# Fitting an antibody to the helical surface of an endonuclease domain

A protein surface that mixes acidic and nonpolar side chains poses a chemical problem. A binder must cover the nonpolar groups while giving each carboxylate it buries a substitute for the water it displaces. The target here, an endonuclease domain-containing protein from Alphaproteobacteria, presented such a surface to an antibody Fv. All structures and outcomes below were predicted by computation, and no binding was measured.

Target sequence: MTPQEVELWVQLKYLNRHGHHFRRQVAIDGYIVDFAEFGQKLIIEVDGSQHGFAKGEASDRIRDAYFFEAGFRVLRFWNNEVDRNMDGVFDTVLAALPPSGAPGSRPGSPPSPQRGKD

Starting design: VH: QVQLVQSGAEVKKPGASVKVSCKASGYTFTDYYMHWVRQAPGQGLEWMGYIRTVLGKGKYHQNFKDRVTMTRDTSISTAYMELSRLRSDDTAVYYCARSLEEQSPFKGMAYWGQGTTVTVSS VL: DIVMSQSPSSLSASVGDRVTITCKSSQSIYKRRFGQNLLAWYQQKPGKSPKLLIYWASTRASGVPDRFSGSGSGTDFTLTISSLQPEDFATYYCQQSFNPYTFGQGTKLEIK

The two are predicted to dock like this:
């Protein structure tokens, strides 16, 4: 794991103490994702560059479309977001979860990076 | 209906601390963040920070980071803001304010307490 | 900090007037993940707590009359009151929630 993934994992483990079930380095149908919470069908990815590769971005779109069709939400953060604004990253993750870790019960969940509504 | 009822006015000397309470009712206390905002006499609004009430984990503005502590007691649906090493320029009305959106600070602050006047004078 | 600058600092207007208040941020407050500008507008009357009018630049909060509208993007935002009512004389604040929270200095709207 990258340093940014290690730092984010510390925060996700904290959420696990409060009724959530994040896992790291998760295999889903031939893809490996940085973090997942299966009860909420939530995937979290930390990307190594804010600039992105052209190839990496196209691959990410195909991958994200696949997960969207499978019912997952994908939250994607840049390394510098994690480095410079962990509180904002944490708030974004928390907004995607129900208050007490109850699976799929939260109405009006925050928009995912792939959604154009809510 | 949502209500936020704050503790009463306080008069303090420089160097002391003040702890303001904010009792919430009419909603599930842990579903929403609680912000603290102050307003010095004749001045604008100043955001101090918020507490993620479900977790007890706060975020503070850099101007207050060394002097402010935000806590809550979920058993009585009450948030607290403590400001230490008070100065005369800390004289202000202090508001608690609940986030609009559940577990999110990104849509602003929908419900406000009545304010607590803190006066810091020699 | 993201600095929020409001203009004008005060203005006088009559009932029925169209009023525009501007707010400029020192950097973009557009959050791509949400597709939204993270700007709110508040109304505060003397001796009262602030009241949320608009969030995400253009979305009216529940119970806010249609005459209040917000617009803008990136760094430049406006609050418009289309037909001023007697109860609209107040101080108005913009506030960004991008990172960290900051308020504009306020715009006092007075009856002419």
């Amino acid at each position: 794991m990258t340093p940014q993934e290690v730092e984010l994992w510390v925060q996700l483990k904290y959420l696990n103490r409060h009724g959530h079930h994040f896992r790291r380095q998760v295999a889903i149908d031939g893809y490996i994702v940085d973090f997942a919470e299966f009860g909420q069908k939530l995937i979290i990815e930390v990307d190594g560059s804010q600039h992105g590769f052209a190839k990496g971005e196209a691959s990410d779109r195909i991958r994200d479309a696949y997960f969207f069709e499978a019912g997952f939400r994908v939250l994607r953060f840049w390394n510098n977001e994690v480095d410079r604004n962990m509180d904002g990253v944490f708030d974004t993750v928390l907004a995607a979860l129900p208050p007490s870790g109850a699976p799929g019960s939260r109405p009006g969940s925050p928009p995912s990076p792939q959604r154009g509504k809510d | 209906q949502v209500q936020l009822v704050q503790s009463g006015a306080e008069v303090k000397k420089p160097g002391a601390s003040v702890k303001v309470s904010c009792k919430a009712s009419g909603y599930t206390f842990t579903d929403y963040y609680m912000h603290w905002v102050r307003q010095a006499p004749g001045q604008g609004l100043e955001w101090m920070g918020y507490i993620r009430t479900v977790l007890g984990k706060g975020k503070y503005h850099q101007n207050f980071k060394d002097r402010v502590t935000m806590t809550r007691d979920t058993s009585i649906s009450t948030a607290y803001m403590e400001l230490s090493r008070l100065r005369s320029d800390d004289t202000a009305v202090y508001y608690c304010a609940r986030s609009l959106e559940e577990q999110s600070p990104f849509k602003g602050m929908a419900y406000w307490g009545q304010g607590t006047t803190v006066t810091v004078s020699s | 900090d993201i600095v929020m600058s409001q203009s004008p600092s005060s203005l006088s207007a009559s009932v029925g007037d169209r009023v525009t208040i501007t707010c400029k941020s020192s950097q973009s407050i557009y959050k791509r993940r949400f597709g939204q500008n993270l700007l709110a507008w508040y109304q505060q009357k003397p001796g009262k707590s602030p009241k949320l009018l608009i969030y995400w630049a253009s979305t009216r909060a529940s119970g806010v009359p249609d005459r209040f509208s917000g617009s803008g993007s990136g760094t430049d935002f406006t609050l418009t009151i289309s037909s001023l009512q007697p109860e609209d004389f107040a101080t108005y604040y913009c506030q960004q929630s991008f990172n960290p929270y900051t308020f504009g200095q306020g715009t006092k709207l007075e009856i002419k």

Residues are numbered sequentially along each chain, not by an antibody convention. In the starting model, the heavy-chain loops gathered around a target helix bearing D87, F90, D91 and L94, while light-chain CDR-L1 reached a neighbouring strand.

## The heavy-chain loops around the acidic helix

The first variant, heavy-chain Y50H, replaced a CDR-H2 tyrosine that hydrogen-bonded to target D91. The predicted consequence was weakened binding. The variant could not be placed reliably on the target, perhaps because histidine was too short to reach the carboxylate as the tyrosine hydroxyl had.

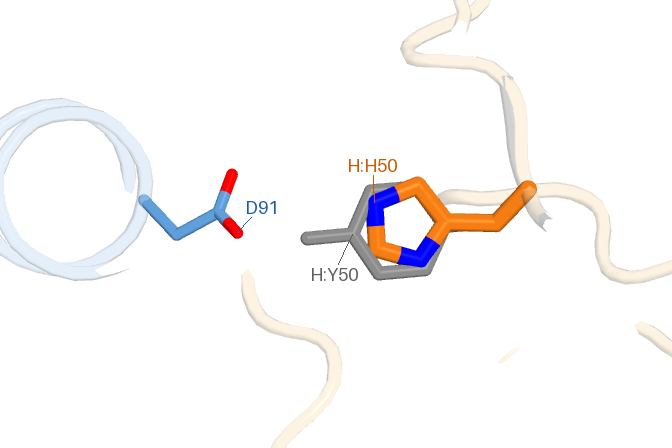
Heavy-chain Y50H is overlaid on the earlier pose, with the old side chain gray, the new one orange and target D91 blue. Here and below, any dashes link polar atoms that lie close in one sampled model; a bond that most other predictions lack is treated as absent in the text.

Heavy-chain S104V altered a CDR-H3 serine that only grazed target A95. The modelled interaction suffered, and no dependable pose emerged. So faint a contact did not explain the loss, although a β-branched valine may have disturbed the loop.

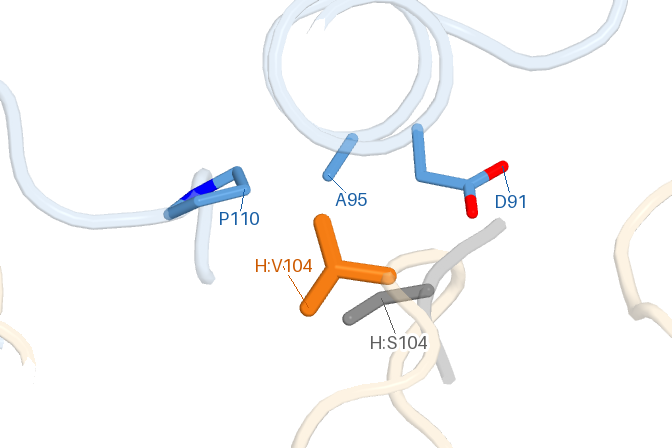
Heavy-chain S104V is overlaid on the earlier pose near target D91, A95 and P110.

Heavy-chain R52K changed a CDR-H2 arginine that formed salt bridges with target D87 and D91 and lay against F90. Predicted affinity fell far below that of the running best, and the binding geometry became uncertain. Lysine kept the charge, which suggested that arginine's reach and broad guanidinium group mattered too.

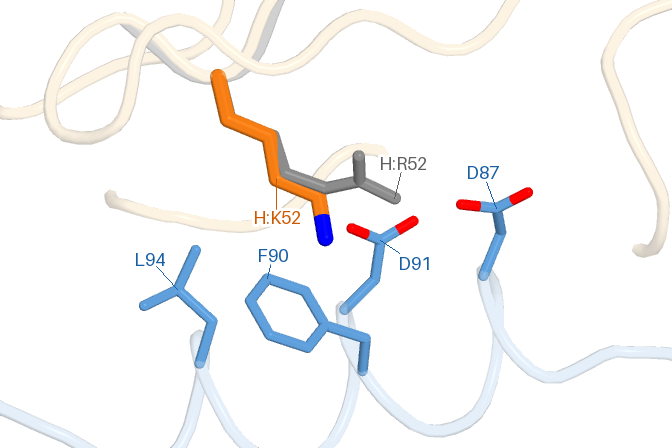
Heavy-chain R52K is overlaid on the earlier pose beside target D87, F90, D91 and L94.

Heavy-chain R52H put an imidazole ring in place of the same bridging arginine. The computed consequence was greatly weakened binding, with no well-defined complex. Short and mostly uncharged, histidine was probably unable to span the aspartates.

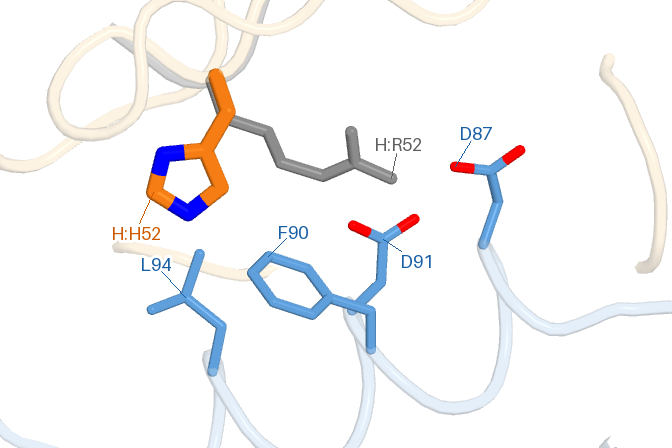
Heavy-chain R52H is overlaid on the earlier pose beside target D87, F90, D91 and L94.

Heavy-chain K59Y replaced a lysine that rested against target D87 and paired with its charge. The predicted interaction suffered badly. No reliable placement was found, and the likely reason was that a bulky, neutral ring could not compensate the carboxylate.

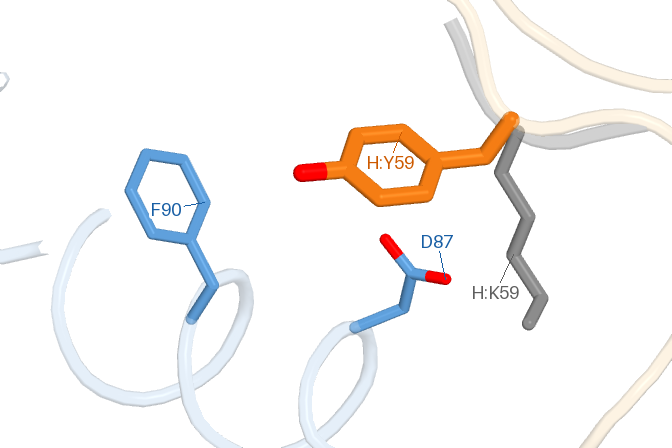
Heavy-chain K59Y is overlaid on the earlier pose near target D87 and F90.

Heavy-chain E102D shortened a CDR-H3 glutamate that formed a salt bridge with target R106. Computed affinity diminished relative to the running best, which remained the starting design. The pose was unresolved, but holding the negative charge nearer the backbone may have suited the loop poorly.

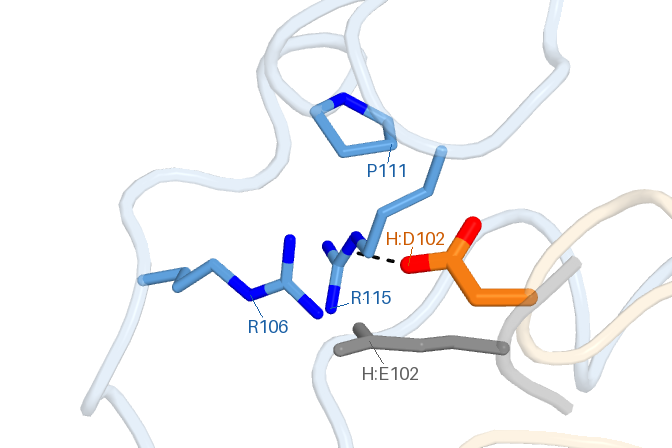
Heavy-chain E102D is shown with target R106, P111 and R115.

## Where the light-chain and heavy-chain loops meet

Light-chain K31Y exchanged a CDR-L1 lysine that merely brushed target T92. The predicted consequence was strengthened binding, and this variant became the running best. The tyrosine hydrogen-bonded to target T92, and elsewhere heavy-chain V54 came to rest on target S100. A rigid ring probably presented a polar group to the threonine more steadily than a flexible lysine could.

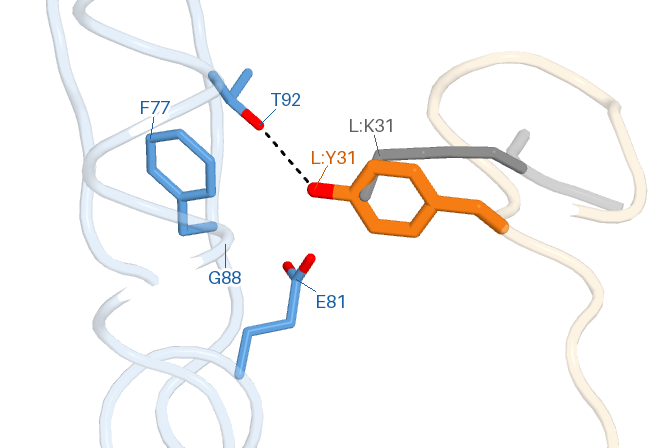
Light-chain K31Y is shown with target F77, E81, G88 and T92.

Heavy-chain F106H changed a CDR-H3 phenylalanine that lay against target D91. The modelled interaction suffered. Histidine only skimmed target N85, G88 and D91, and the Fv moved, gaining light-chain hydrogen bonds to target R84 and E81 while giving up some heavy-chain packing at target L94, P99 and S100. The smaller, more polar ring apparently supported the original seating less well.

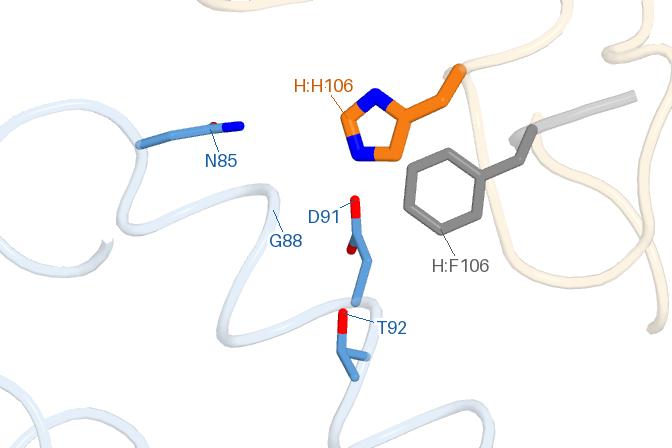
Heavy-chain F106H is shown with target N85, G88, D91 and T92.

## The aspartates and the end of the helix

Heavy-chain Y50R placed a positive charge where tyrosine had hydrogen-bonded to target D91. Predicted affinity dropped below that of the running best. The arginine made only glancing contact with target D87 and D91. Heavy-chain R52 gained a hydrogen bond to the backbone of target D87, but heavy-chain Q103 lost its bonds to the backbone of target L94 and L97 and its packing against P99. Complementary charge seemed a poor substitute for the tyrosine's geometry.

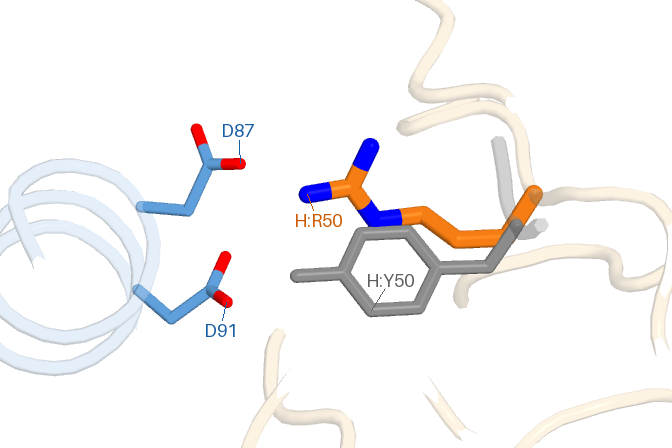
Heavy-chain Y50R is shown with target D87 and D91.

Heavy-chain R52W replaced the arginine that bridged target D87 and D91 and, in the running best, touched both F90 and L94. The computed consequence was much weaker binding, without a trustworthy pose. An indole offered nonpolar surface, but it presumably crowded the site and left the aspartates without their shared counter-charge.

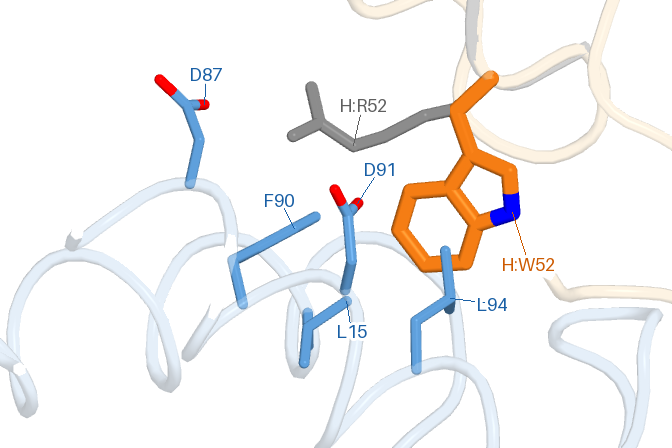
Heavy-chain R52W is overlaid on the earlier pose among target L15, D87, F90, D91 and L94.

Heavy-chain E102Q neutralized a glutamate that by this stage had no persistent contact with the target. The predicted interaction benefited, and the change was carried forward with light-chain K31Y. Glutamine made no lasting contact either, so contacts did not explain the gain. Removing a negative charge near an acidic helix may have eased repulsion, which aspartate at this position could not have done.

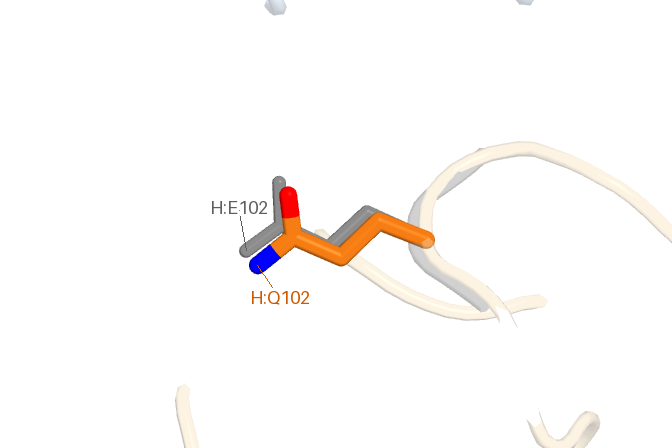
Heavy-chain E102Q is shown with no target residue close enough to be drawn.

Heavy-chain R52Q substituted an amide for the arginine that engaged target D87, D91 and F90. Expected affinity was sharply diminished, and the model settled on no clear arrangement. Together with lysine, histidine and tryptophan, glutamine implied that this position needed charge, length and hydrogen-bonding geometry all at once.

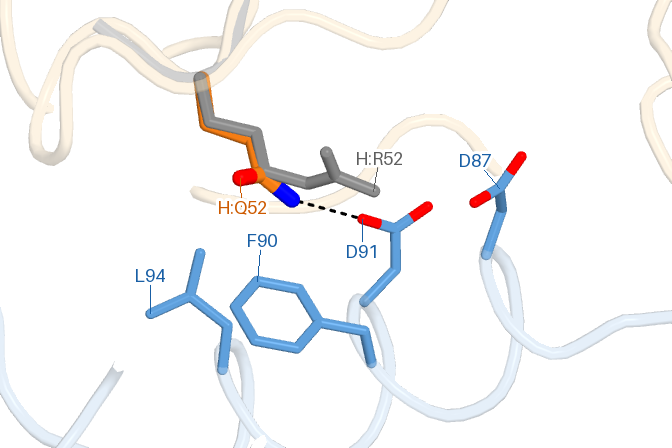
Heavy-chain R52Q is shown with target D87, F90, D91 and L94.

Heavy-chain Q103V removed a glutamine that hydrogen-bonded to the backbone of target L94 and L97 and leaned on L94 and P99. The computed interaction suffered. Valine touched target L94 and A95 in a shifted pose, in which light-chain Y31 bonded to target E81 and light-chain R32 met target W78. Backbone carbonyls are often left unpaired where a helix ends, and valine's inability to donate side-chain hydrogen bonds probably outweighed the new contacts.

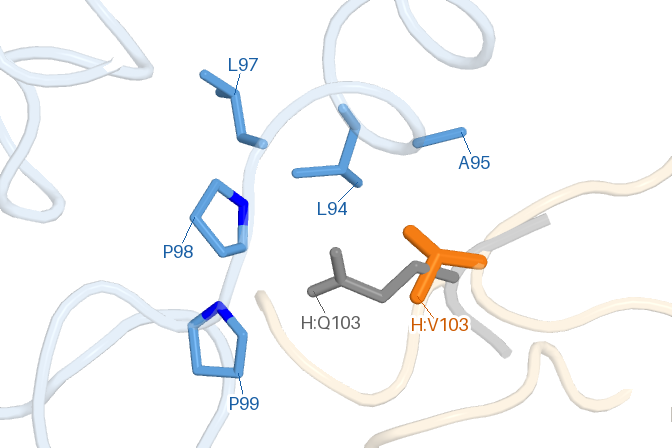
Heavy-chain Q103V is shown with target L94, A95, L97, P98 and P99.

Heavy-chain Y50K exchanged the tyrosine bonded to target D91 for a flexible amine. Predicted affinity fell far short of the running best, and no convincing pose remained. As with histidine and arginine, the likely deficiency was the lack of a hydroxyl held at the proper distance by a rigid ring.

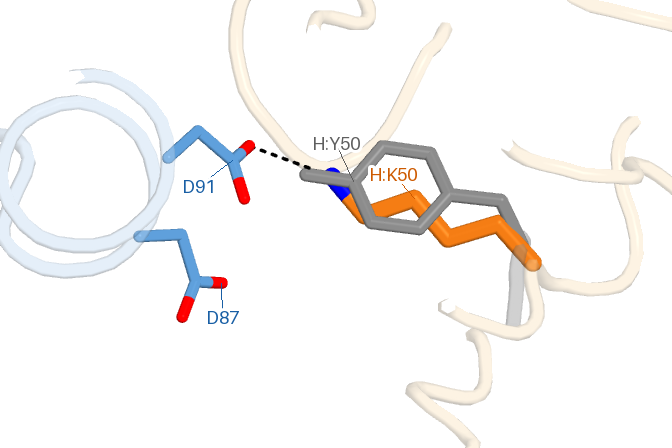
Heavy-chain Y50K is shown with target D87 and D91.

## The strand and the adjoining helix face

Light-chain R33N shortened a CDR-L1 residue that hydrogen-bonded to the backbone of target R76, lay on F77 and formed a salt bridge with E81. The predicted interaction benefited greatly, and the variant became the running best. Asparagine gave up the salt bridge but kept the backbone bond and nestled against target L75 and T92.

The Fv also shifted. Heavy-chain F106 and light-chain Y31 now packed against target T92, and heavy-chain K59 hydrogen-bonded to target N85, while heavy-chain L55 and K57 left target L15 and F90, respectively. The compact amide probably let the loops settle more closely around the threonine.

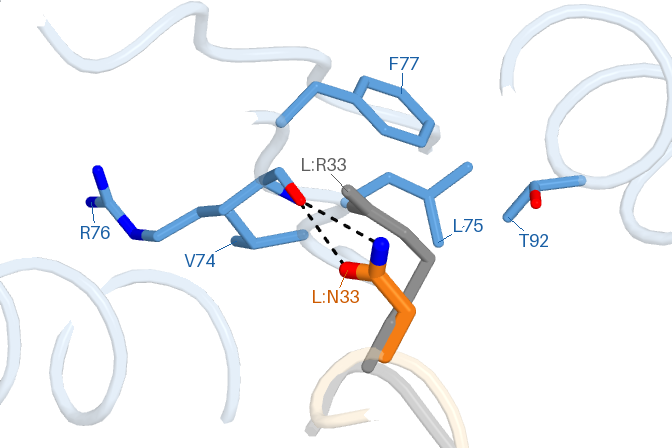
Light-chain R33N is shown with the old binder overlaid on the new pose, near target V74, L75, R76, F77 and T92.

Heavy-chain F106L replaced the ring that now covered target D91 and T92. The modelled consequence was weakened binding. Leucine held no stable contact with the target. Since histidine had also fared worse, the position appeared to need a side chain that was both large and nonpolar.

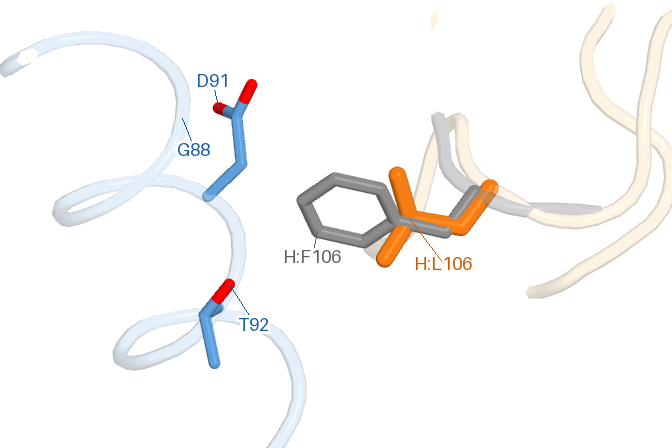
Heavy-chain F106L is shown with target G88, D91 and T92.

## The rim beside the N-terminal helix

Heavy-chain K57T changed a CDR-H2 lysine that lightly touched target Q11 and Y14. Predicted affinity stayed about level with the running best, and the change was not kept. The pose moved, and threonine only grazed target Y14, suggesting that neither side chain contributed much here.

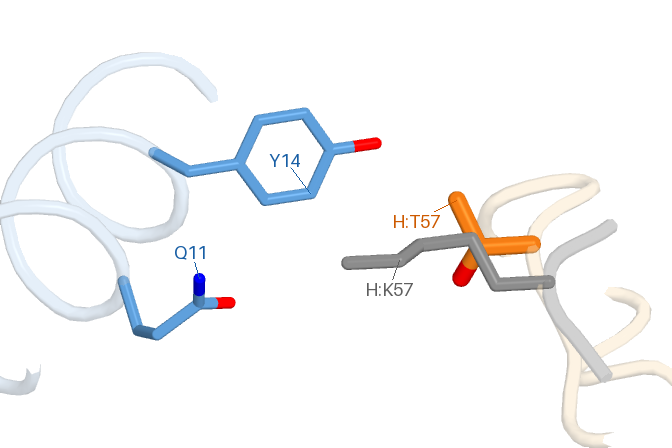
Heavy-chain K57T is shown with target Q11 and Y14.

## The interface as a whole

The best design combined light-chain K31Y, heavy-chain E102Q and light-chain R33N. It was predicted to bind far better than the starting design, with a confidently modelled interface.

Final design: VH: QVQLVQSGAEVKKPGASVKVSCKASGYTFTDYYMHWVRQAPGQGLEWMGYIRTVLGKGKYHQNFKDRVTMTRDTSISTAYMELSRLRSDDTAVYYCARSLEQQSPFKGMAYWGQGTTVTVSS VL: DIVMSQSPSSLSASVGDRVTITCKSSQSIYYRNFGQNLLAWYQQKPGKSPKLLIYWASTRASGVPDRFSGSGSGTDFTLTISSLQPEDFATYYCQQSFNPYTFGQGTKLEIK

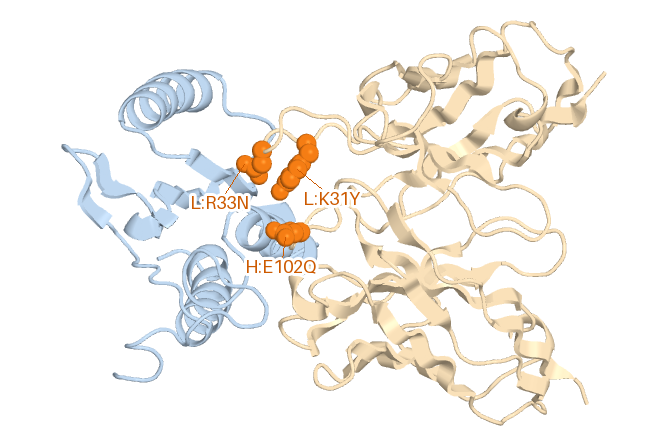
The final complex is shown with the target pale blue, the binder pale orange and the side chains that differ from the start as orange spheres.

The predictions favored precisely shaped partners for the acidic helix: arginine at heavy-chain 52 to span target D87 and D91, tyrosine at heavy-chain 50 to bond to D91, and lysine at heavy-chain 59 beside target N85 and D87. They also favored glutamine at heavy-chain 103 for the backbone at the helix end, phenylalanine at heavy-chain 106 over target D91 and T92, and a neutral amide at heavy-chain 102. Around target T92, they preferred tyrosine at light-chain 31 and a compact asparagine at light-chain 33 that still reached the strand backbone. Heavy-chain 57 tolerated either lysine or threonine.

The changes to avoid, by the same predictions, were any of the tested replacements for heavy-chain R52 or Y50, even positively charged ones, along with valine at heavy-chain 103 or 104, tyrosine at heavy-chain 59, an acid at heavy-chain 102 and a smaller side chain at heavy-chain 106.